The target was a serine kinase from Parvularcula marina.

Target sequence: MTAPLLLPATTLALAVDADGPLCGIALLGPPGAGKSQTAMSLMTQCAHRRSRLISDDMSWLGVKDDRLVASAPAGMAGRIELRGTGISVVPAIERYPLSFAFRMGLTTERQPADPAPWAPLGEHGPTLPEFHWTHGRAGLIVFVRSILSGHSRRAGFDYMPAAADEG

Starting minibinder sequence: EEEEEEEIKNFNFDPSSPHYKKKFREVIAEAEGADGDDDLSFIKNDDDLRDFIKQLMKAEIIFRRMRRR

The predicted pose of the binder on its target:
């Protein structure tokens, strides 16, 4: 069992449908990258009203069932700080497993086509994909909503599996 | 599972193609709903579009695997 770690991350659990499992994500990057504002936008735009904040600013990261699990430090649950508005209290969840990480605040660099591995607890802990995000907050919101809603599949934008045609 | 990841690596598309640009706009419109702005300014060029779509496809595979659990 890898020891838990406290690190700068805004984490949230997003609803995919009316009653199924949530999807946990981590927003990484320096102060001012737009992490809290992006998290609030994703939660307020949730059509299912089931999305929850895990933690803003700092998140505990631990392991359960081979998954990376985020939780809020004591006294921070449900609190999110937004520029121009101050601290808000929002619906929260005590802990939830993470599926994706997005490193925000990157500019002008060439985008790698593939996400990088993110293993914040070291090589003995879980790994999940870290997207180095250069498309700004607007692009990230579209990206996340597309994943969660399955829009690319319903719009007919499927990946084309080459192996399936080889048979 | 491994075959799906390999299929993504072998996925080849022309981001300048009107077909892929049209599908991408449909994805944005669906994700933004009726209130969405048809503004793609967060996409800098065709290579950027290719990276965005490829990243989206990879994320959808990961998401699908998580839902099966």
């Amino acid at each position: 069992m890898t020891a838990p770690l406290l690190l700068p991350a805004t984490t949230l659990a997003l609803a995919v449908d009316a009653d199924g499992p949530l999807c946990g994500i981590a927003l990484l990057g320096p102060p001012g990258a737009g992490k809290s504002q992006t998290a609030m936008s994703l939660m307020t735009q949730c059509a299912h009203r089931r999305s929850r904040l895990i933690s803003d600013d700092m998140s505990w990261l631990g392991v359960k069932d081979d998954r990376l699990v985020a939780s809020a430090p004591a006294g921070m649950a449900g609190r999110i700080e937004l520029r121009g508005t101050g601290i808000s209290v929002v619906p929260a969840i005590e802990r939830y497993p993470l599926s994706f990480a997005f490193r925000m605040g990157l500019t002008t660099e060439r985008q790698p086509a593939d996400p990088a591995p993110w293993a914040p607890l070291g090589e003995h802990g879980p790994t999940l994909p870290e997207f180095h995000w250069t498309h700004g907050r607007a692009g990230l919101i579209v990206f996340v909503r597309s994943i969660l809603s399955g829009h690319s599949r319903r719009a007919g934008f499927d990946y084309m599996p080459a192996a399936a045609d080889e048979g | 599972e491994e075959e799906e990841e390999e299929e993504i690596k072998n996925f080849n598309f022309d981001p300048s193609s009107p077909h892929y640009k049209k599908k991408f706009r449909e994805v944005i419109a669906e994700a933004e709903g009726a209130d969405g702005d048809d503004d793609l300014s967060f996409i800098k060029n065709d290579d950027d579009l290719r990276d965005f779509i490829k990243q989206l496809m990879k994320a959808e595979i990961i998401f699908r695997r998580m839902r099966r659990r």

All structures and binding effects described here were computed, and experiments would be needed to confirm them.

The first design changed F to M at position 42, K to N at position 44 and Q to M at position 55. It was predicted to bind more weakly than the starting design, which remained the baseline. Binder F42 had rested against target H135, A138, G139 and V142, and binder Q55 against target F143, while position 44 had no consistent partner. The new design could not be placed reliably on the target. Losing the aromatic ring at position 42 may have mattered, but the changes were not tested separately.

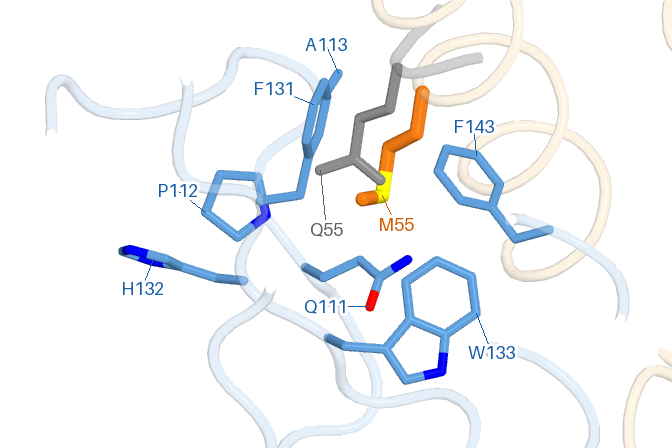
Q to M at binder position 55 near target Q111, W133 and F143, with the old side chain in gray, the new one in orange and target residues in blue. The close-ups each come from a single predicted structure, whose polar contacts are dashed; the text follows the consensus of the predictions, so the two can differ.

Changing D to K at position 51 alone was predicted to be harmful. The aspartate, in the binder's third helix, had lain against target Q111 and P112, and with lysine the binding arrangement became uncertain. Because this target loop also carries R110, the added positive charge may have been repelled.

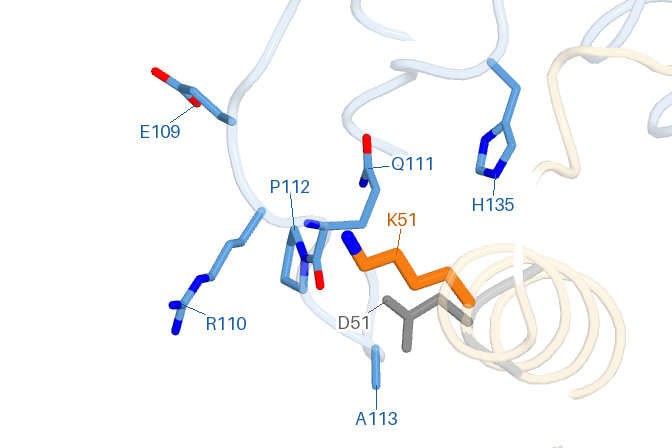
D to K at binder position 51, overlaid on the earlier pose beside target R110, Q111 and P112.

A change of E to D at position 4 was predicted to be harmless, and the baseline stayed as it was. In the first helix, the glutamate had only grazed target Y159, and the aspartate only grazed target R153. Elsewhere, binder M57 met target D158 and binder E7 left target P161. Shortening a side chain so peripheral, while keeping its charge, apparently mattered little.

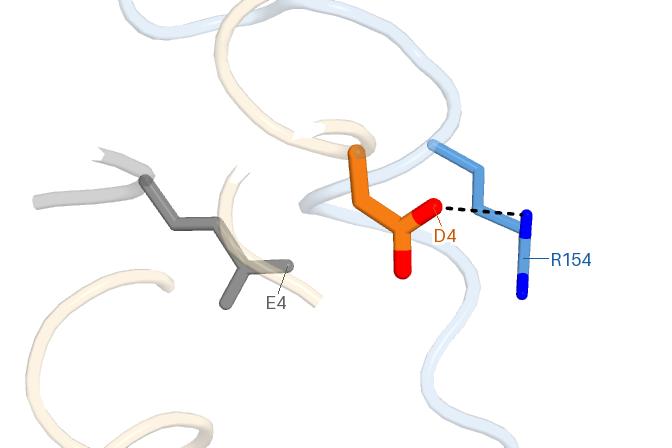
E to D at binder position 4, with the old binder overlaid on the new pose near target R154.

With D changed to L at position 48, the binder was predicted to bind more weakly. The aspartate, in the third helix, had formed a hydrogen bond with target H135. A leucine side chain cannot make such a bond, which may explain why no dependable pose emerged.

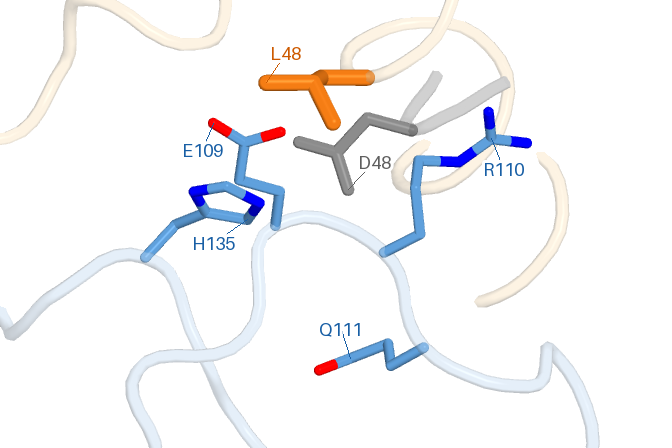
D to L at binder position 48 near target R110, Q111 and H135.

The next design changed D to G at position 51 and was predicted to be tolerated, without displacing the baseline. Contact with target Q111 and P112 dwindled to a light touch on Q111. Since the side chain could be removed, the earlier result with lysine probably reflected what lysine introduced more than the loss of aspartate.

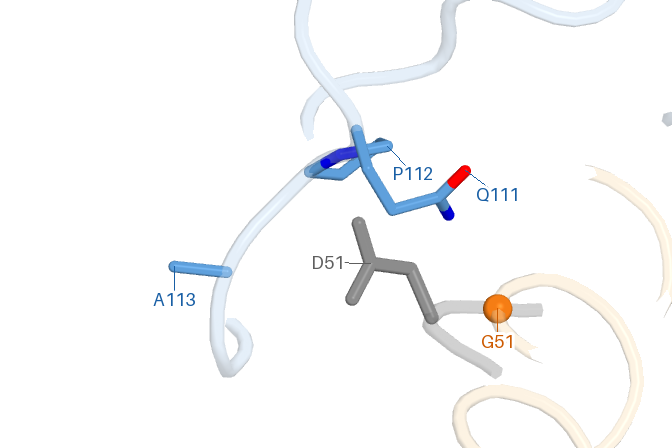
D to G at binder position 51 beside target Q111, P112 and A113.

Changing E to Y at position 7, D to N at position 48 and D to V at position 51 left predicted binding about the same, and the changes were not kept. Where binder E7 had contacted target Y159, P161 and A163, tyrosine reached only Y159. Binder N48 merely brushed target H135, and binder V51 leaned on target Q111. The binder shifted, gaining a hydrogen bond from its Q55 to target Q111 while its F42 lost target A138 and V142. Gains and losses may have cancelled, and the hydrogen bond at position 48 appeared dispensable in this setting, with a polar residue still there.

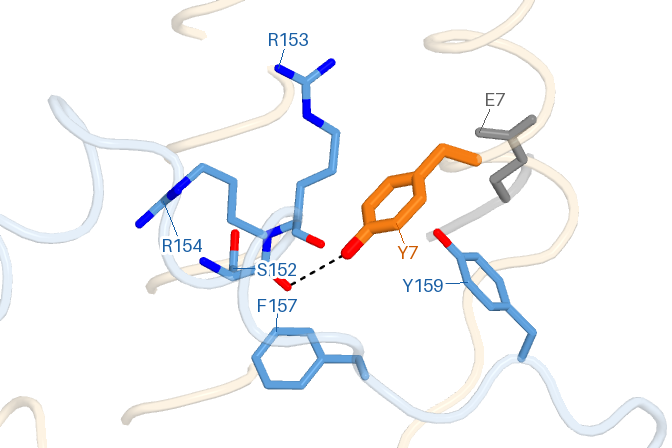
E to Y at binder position 7, with the old binder overlaid on the new pose near target R153, F157 and Y159.

Another design changed H to Q at position 19, K to A at position 22 and Q to A at position 55. It was predicted to bind much more tightly and became the baseline. Positions 19 and 22, in the second helix, had no lasting target contact before or after. Alanine at position 55 kept the contact with target F143 and added target A113. The pose shifted, and binder E30 moved from target H151 to R145 and S146, forming a salt bridge with R145. A smaller residue at position 55 may have let the third helix settle against the target, although no change in this group could be credited alone.

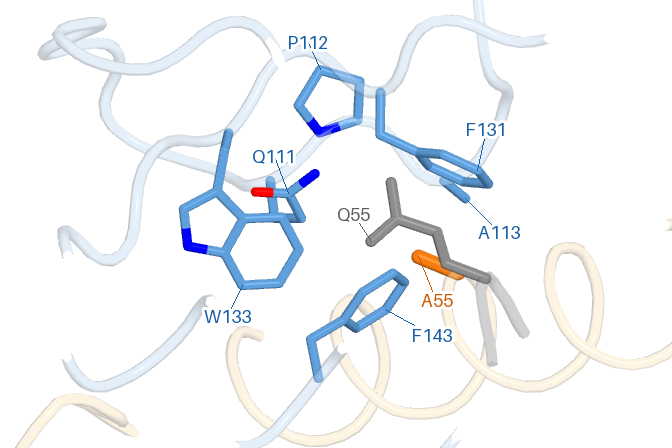
Q to A at binder position 55 among target A113, F131, W133 and F143.

On this baseline, R to L at position 67 was predicted to be damaging. Near the end of the third helix, the arginine had donated hydrogen bonds to the backbone of target P21 and L22 and had lain against target P21 and H151. Leucine retained only H151. Its shorter, nonpolar side chain offered nothing to the loop's backbone, a likely reason for the loss.

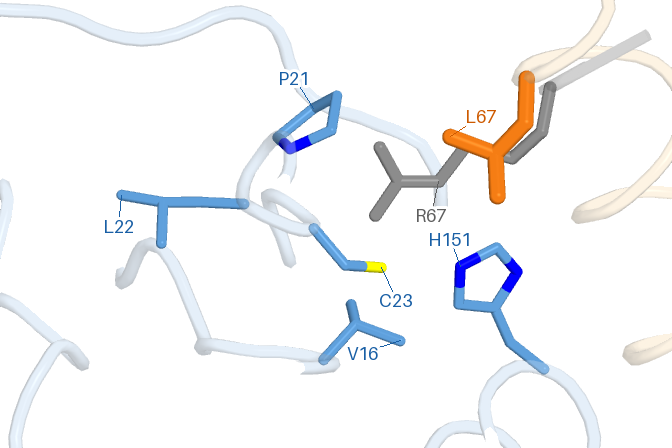
R to L at binder position 67 near target P21, L22 and H151.

A change of G to I at position 33 was predicted to be helpful and was carried forward. The glycine, in the second helix, had scarcely reached target Q45 and R145. Isoleucine packed against R145, and the backbone of binder A34 gained a hydrogen bond to Q45. The long hydrocarbon stem of an arginine can support a nonpolar neighbour, so isoleucine probably used surface that glycine had left uncovered.

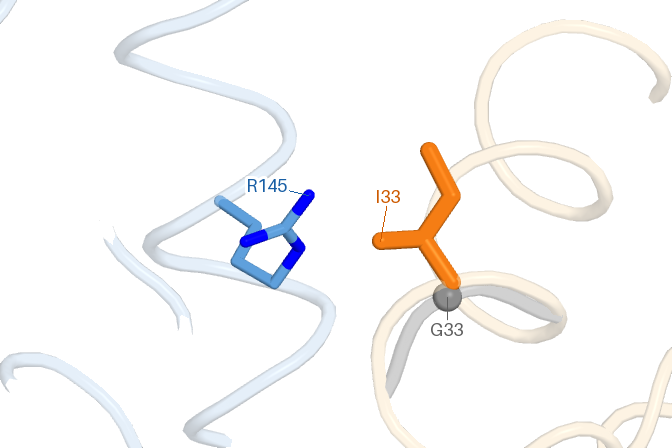
G to I at binder position 33 beside target R145.

The design with R changed to Q at position 67 was predicted to bind far more weakly. Like leucine, glutamine kept target H151 but lost the hydrogen bonds to the backbone of target P21 and L22. Binder D48 also lost its bond to target H135, and a new salt bridge between binder E60 and target R154 did not compensate. Polarity alone therefore seemed insufficient, pointing to arginine's reach and charged hydrogen-bonding tip.

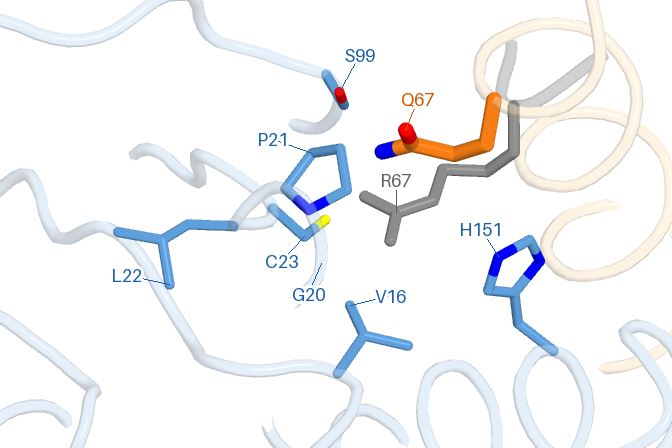
R to Q at binder position 67 near target P21, L22, C23 and H151.

Weaker binding was predicted after changing A to M at position 34. Methionine packed against target Q45, I141 and V142, but the backbone hydrogen bond to Q45 disappeared, and binder E26 lost contact with target R153. The larger side chain may have nudged the second helix out of place, costing more than its added packing returned.

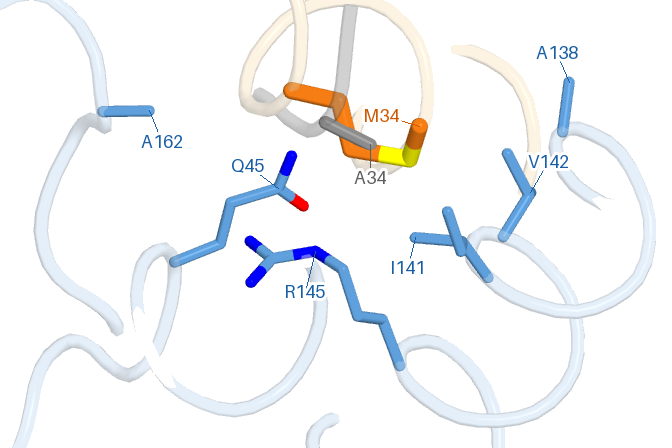
A to M at binder position 34 among target Q45, I141, V142 and R145.

Changing E to R at position 30, F to A at position 42 and R to N at position 68 was predicted to be severely damaging. Binder E30 had formed salt bridges with target R145 and R153 and a hydrogen bond with target S149. Binder F42 had covered target H135, A138, G139 and V142, whereas position 68 had no regular partner. The new design had no well-defined pose. Placing a positive charge among arginines and removing the aromatic ring were both plausible causes, and their effects could not be separated.

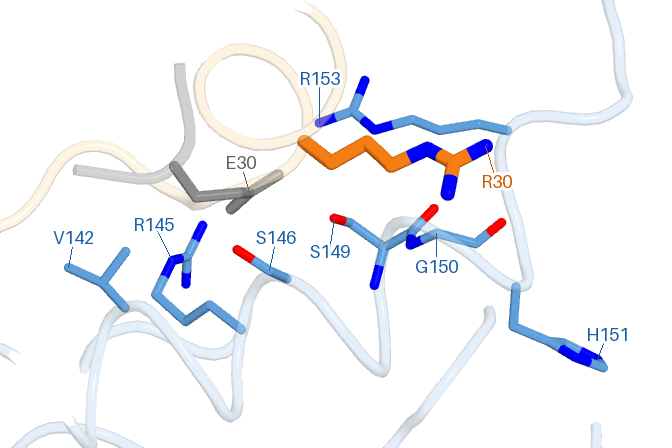
E to R at binder position 30, overlaid on the earlier pose near target R145, S149 and R153.

With F changed to E at position 63, much weaker binding was predicted. The phenylalanine, in the third helix, had occupied a largely hydrophobic pocket lined by target V16, C23, F100, I147, L148 and H151. Glutamate kept only F100 and H151 from this set, though it formed a hydrogen bond with H151 and a salt bridge with target R154. Binder R67 also lost its bond to target L22. The new polar contacts apparently could not make up for leaving the pocket poorly filled.

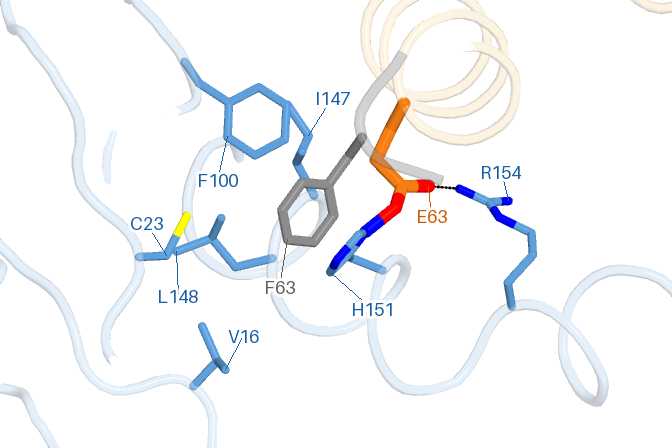
F to E at binder position 63 among target V16, C23, F100, I147, L148, H151 and R154.

The change of E to H at position 26 was predicted to be advantageous, and this design became the baseline. The glutamate, in the second helix, had simply rested against target R153. Histidine kept that contact, packed against target S146, and formed hydrogen bonds with the S146 backbone and with target S149. Its ring can both lie flat on a surface and exchange hydrogen bonds, which probably suited this polar face of the target helix.

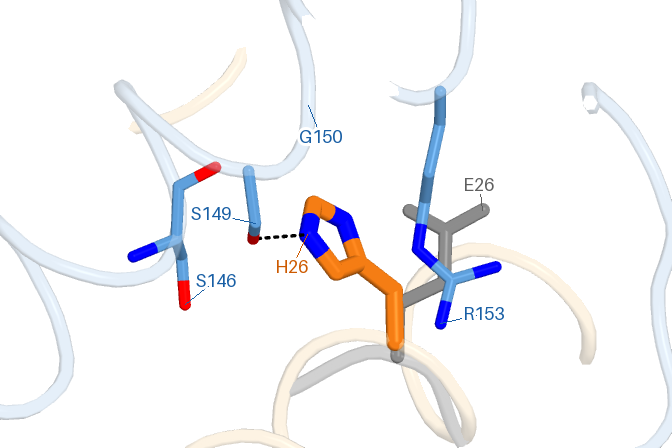
E to H at binder position 26 near target S146, S149 and R153.

A design changing L to F at position 56, K to Y at position 58 and R to E at position 67 was predicted to bind far more weakly. Binder F56 met the same target residues as leucine had, F143, S146 and I147. Binder Y58 spread over target A113, D114, P115 and F131 but gave up the salt bridge with D114. Binder E67 paired with target R154 and left the backbone of target P21 and L22. The pose shifted, breaking the contacts of binder H26, I33 and A34 with target S149, R145 and Q45, respectively. The earlier results at position 67 made the loss of arginine a likely contributor, leaving the other changes' effects unresolved.

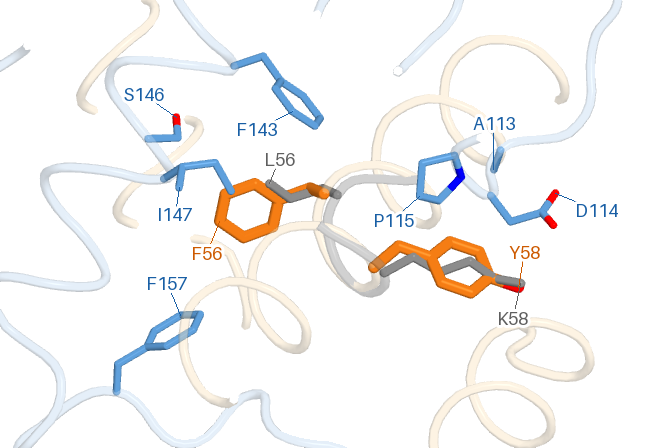
L to F at binder position 56 and K to Y at position 58 near target D114, P115, F143 and I147.

Together, D to K at position 51, F to W at position 63 and R to K at position 64 were predicted to be very harmful. In this baseline, binder D51 formed a salt bridge with target R110, whereas lysine only lay against target Q111. Tryptophan reached target S99 but lost V16 and L148, suggesting that the larger ring fitted the pocket differently. Binder K64 no longer contacted target R154, where arginine had sat close to a like charge. Since lysine at position 51 had already been unfavorable alone, tryptophan could not be singled out.

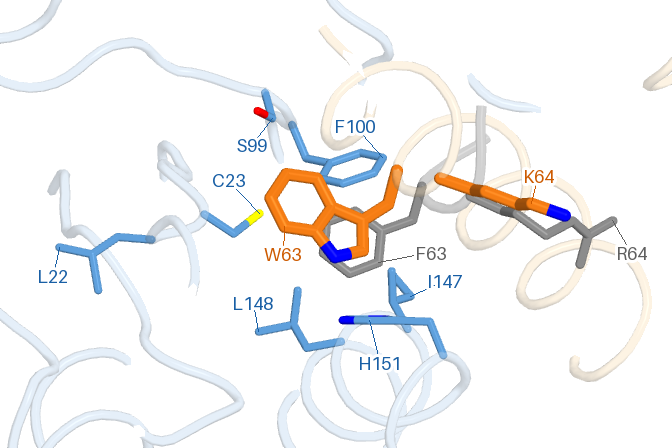
F to W at binder position 63 and R to K at position 64 near target C23, S99, F100, I147 and H151.

Changing L to M at position 40, D to K at position 51 and E to M at position 60 gave a design predicted to bind much more weakly. Binder L40 had no stable target contact, and binder E60 had only skimmed target S146, I147 and G150. No trustworthy pose was obtained. Replacing the salt bridge to target R110 with a like charge was again a likely cause, although the methionines may have contributed.

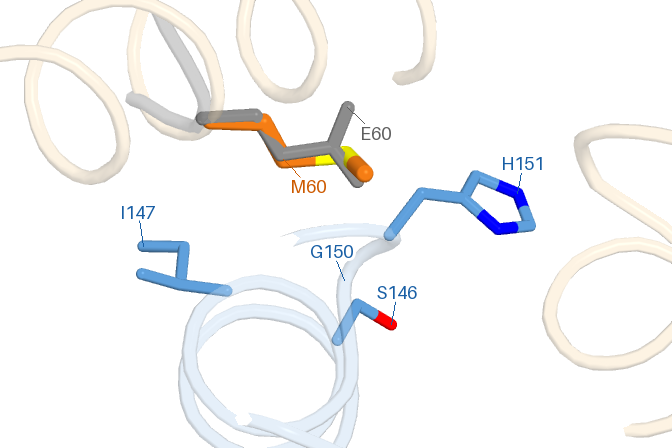
E to M at binder position 60 near target S146, I147, G150 and H151.

The best design overall carried H to Q at position 19, K to A at position 22, E to H at position 26, G to I at position 33 and Q to A at position 55. It was predicted to bind much more tightly than the starting design, with a confidently modelled interface.

Final minibinder sequence: EEEEEEEIKNFNFDPSSPQYKAKFRHVIAEAEIADGDDDLSFIKNDDDLRDFIKALMKAEIIFRRMRRR

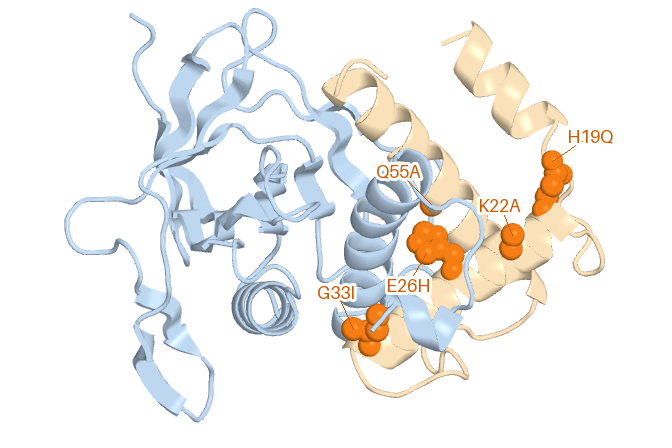
The final complex, with the target in pale blue, the binder in pale orange and side chains that differ from the start as orange spheres.

Overall, the predictions favored a binder whose third helix covered the hydrophobic surface around target F100, F131, F143 and I147. Binder F63 filled the pocket, supported by F52, L56, A59 and I62, and the small A55 belonged to a strongly favorable group of changes. Arginine was preferred at binder position 67, where it reached the backbone of target P21 and L22. Along the second helix, the predictions favored histidine at position 26 for hydrogen bonds to target S146 and S149, nonpolar isoleucine at position 33 against target R145, and alanine at position 34. Binder E30, paired with target R145, and binder F42, against target V142, also carried the modelled interface, though neither was changed alone. The predictions argued against lysine at binder position 51 near target R110, leucine in place of a polar residue at position 48, methionine's bulk at position 34, glutamate in the pocket at position 63, and shorter replacements for arginine at position 67.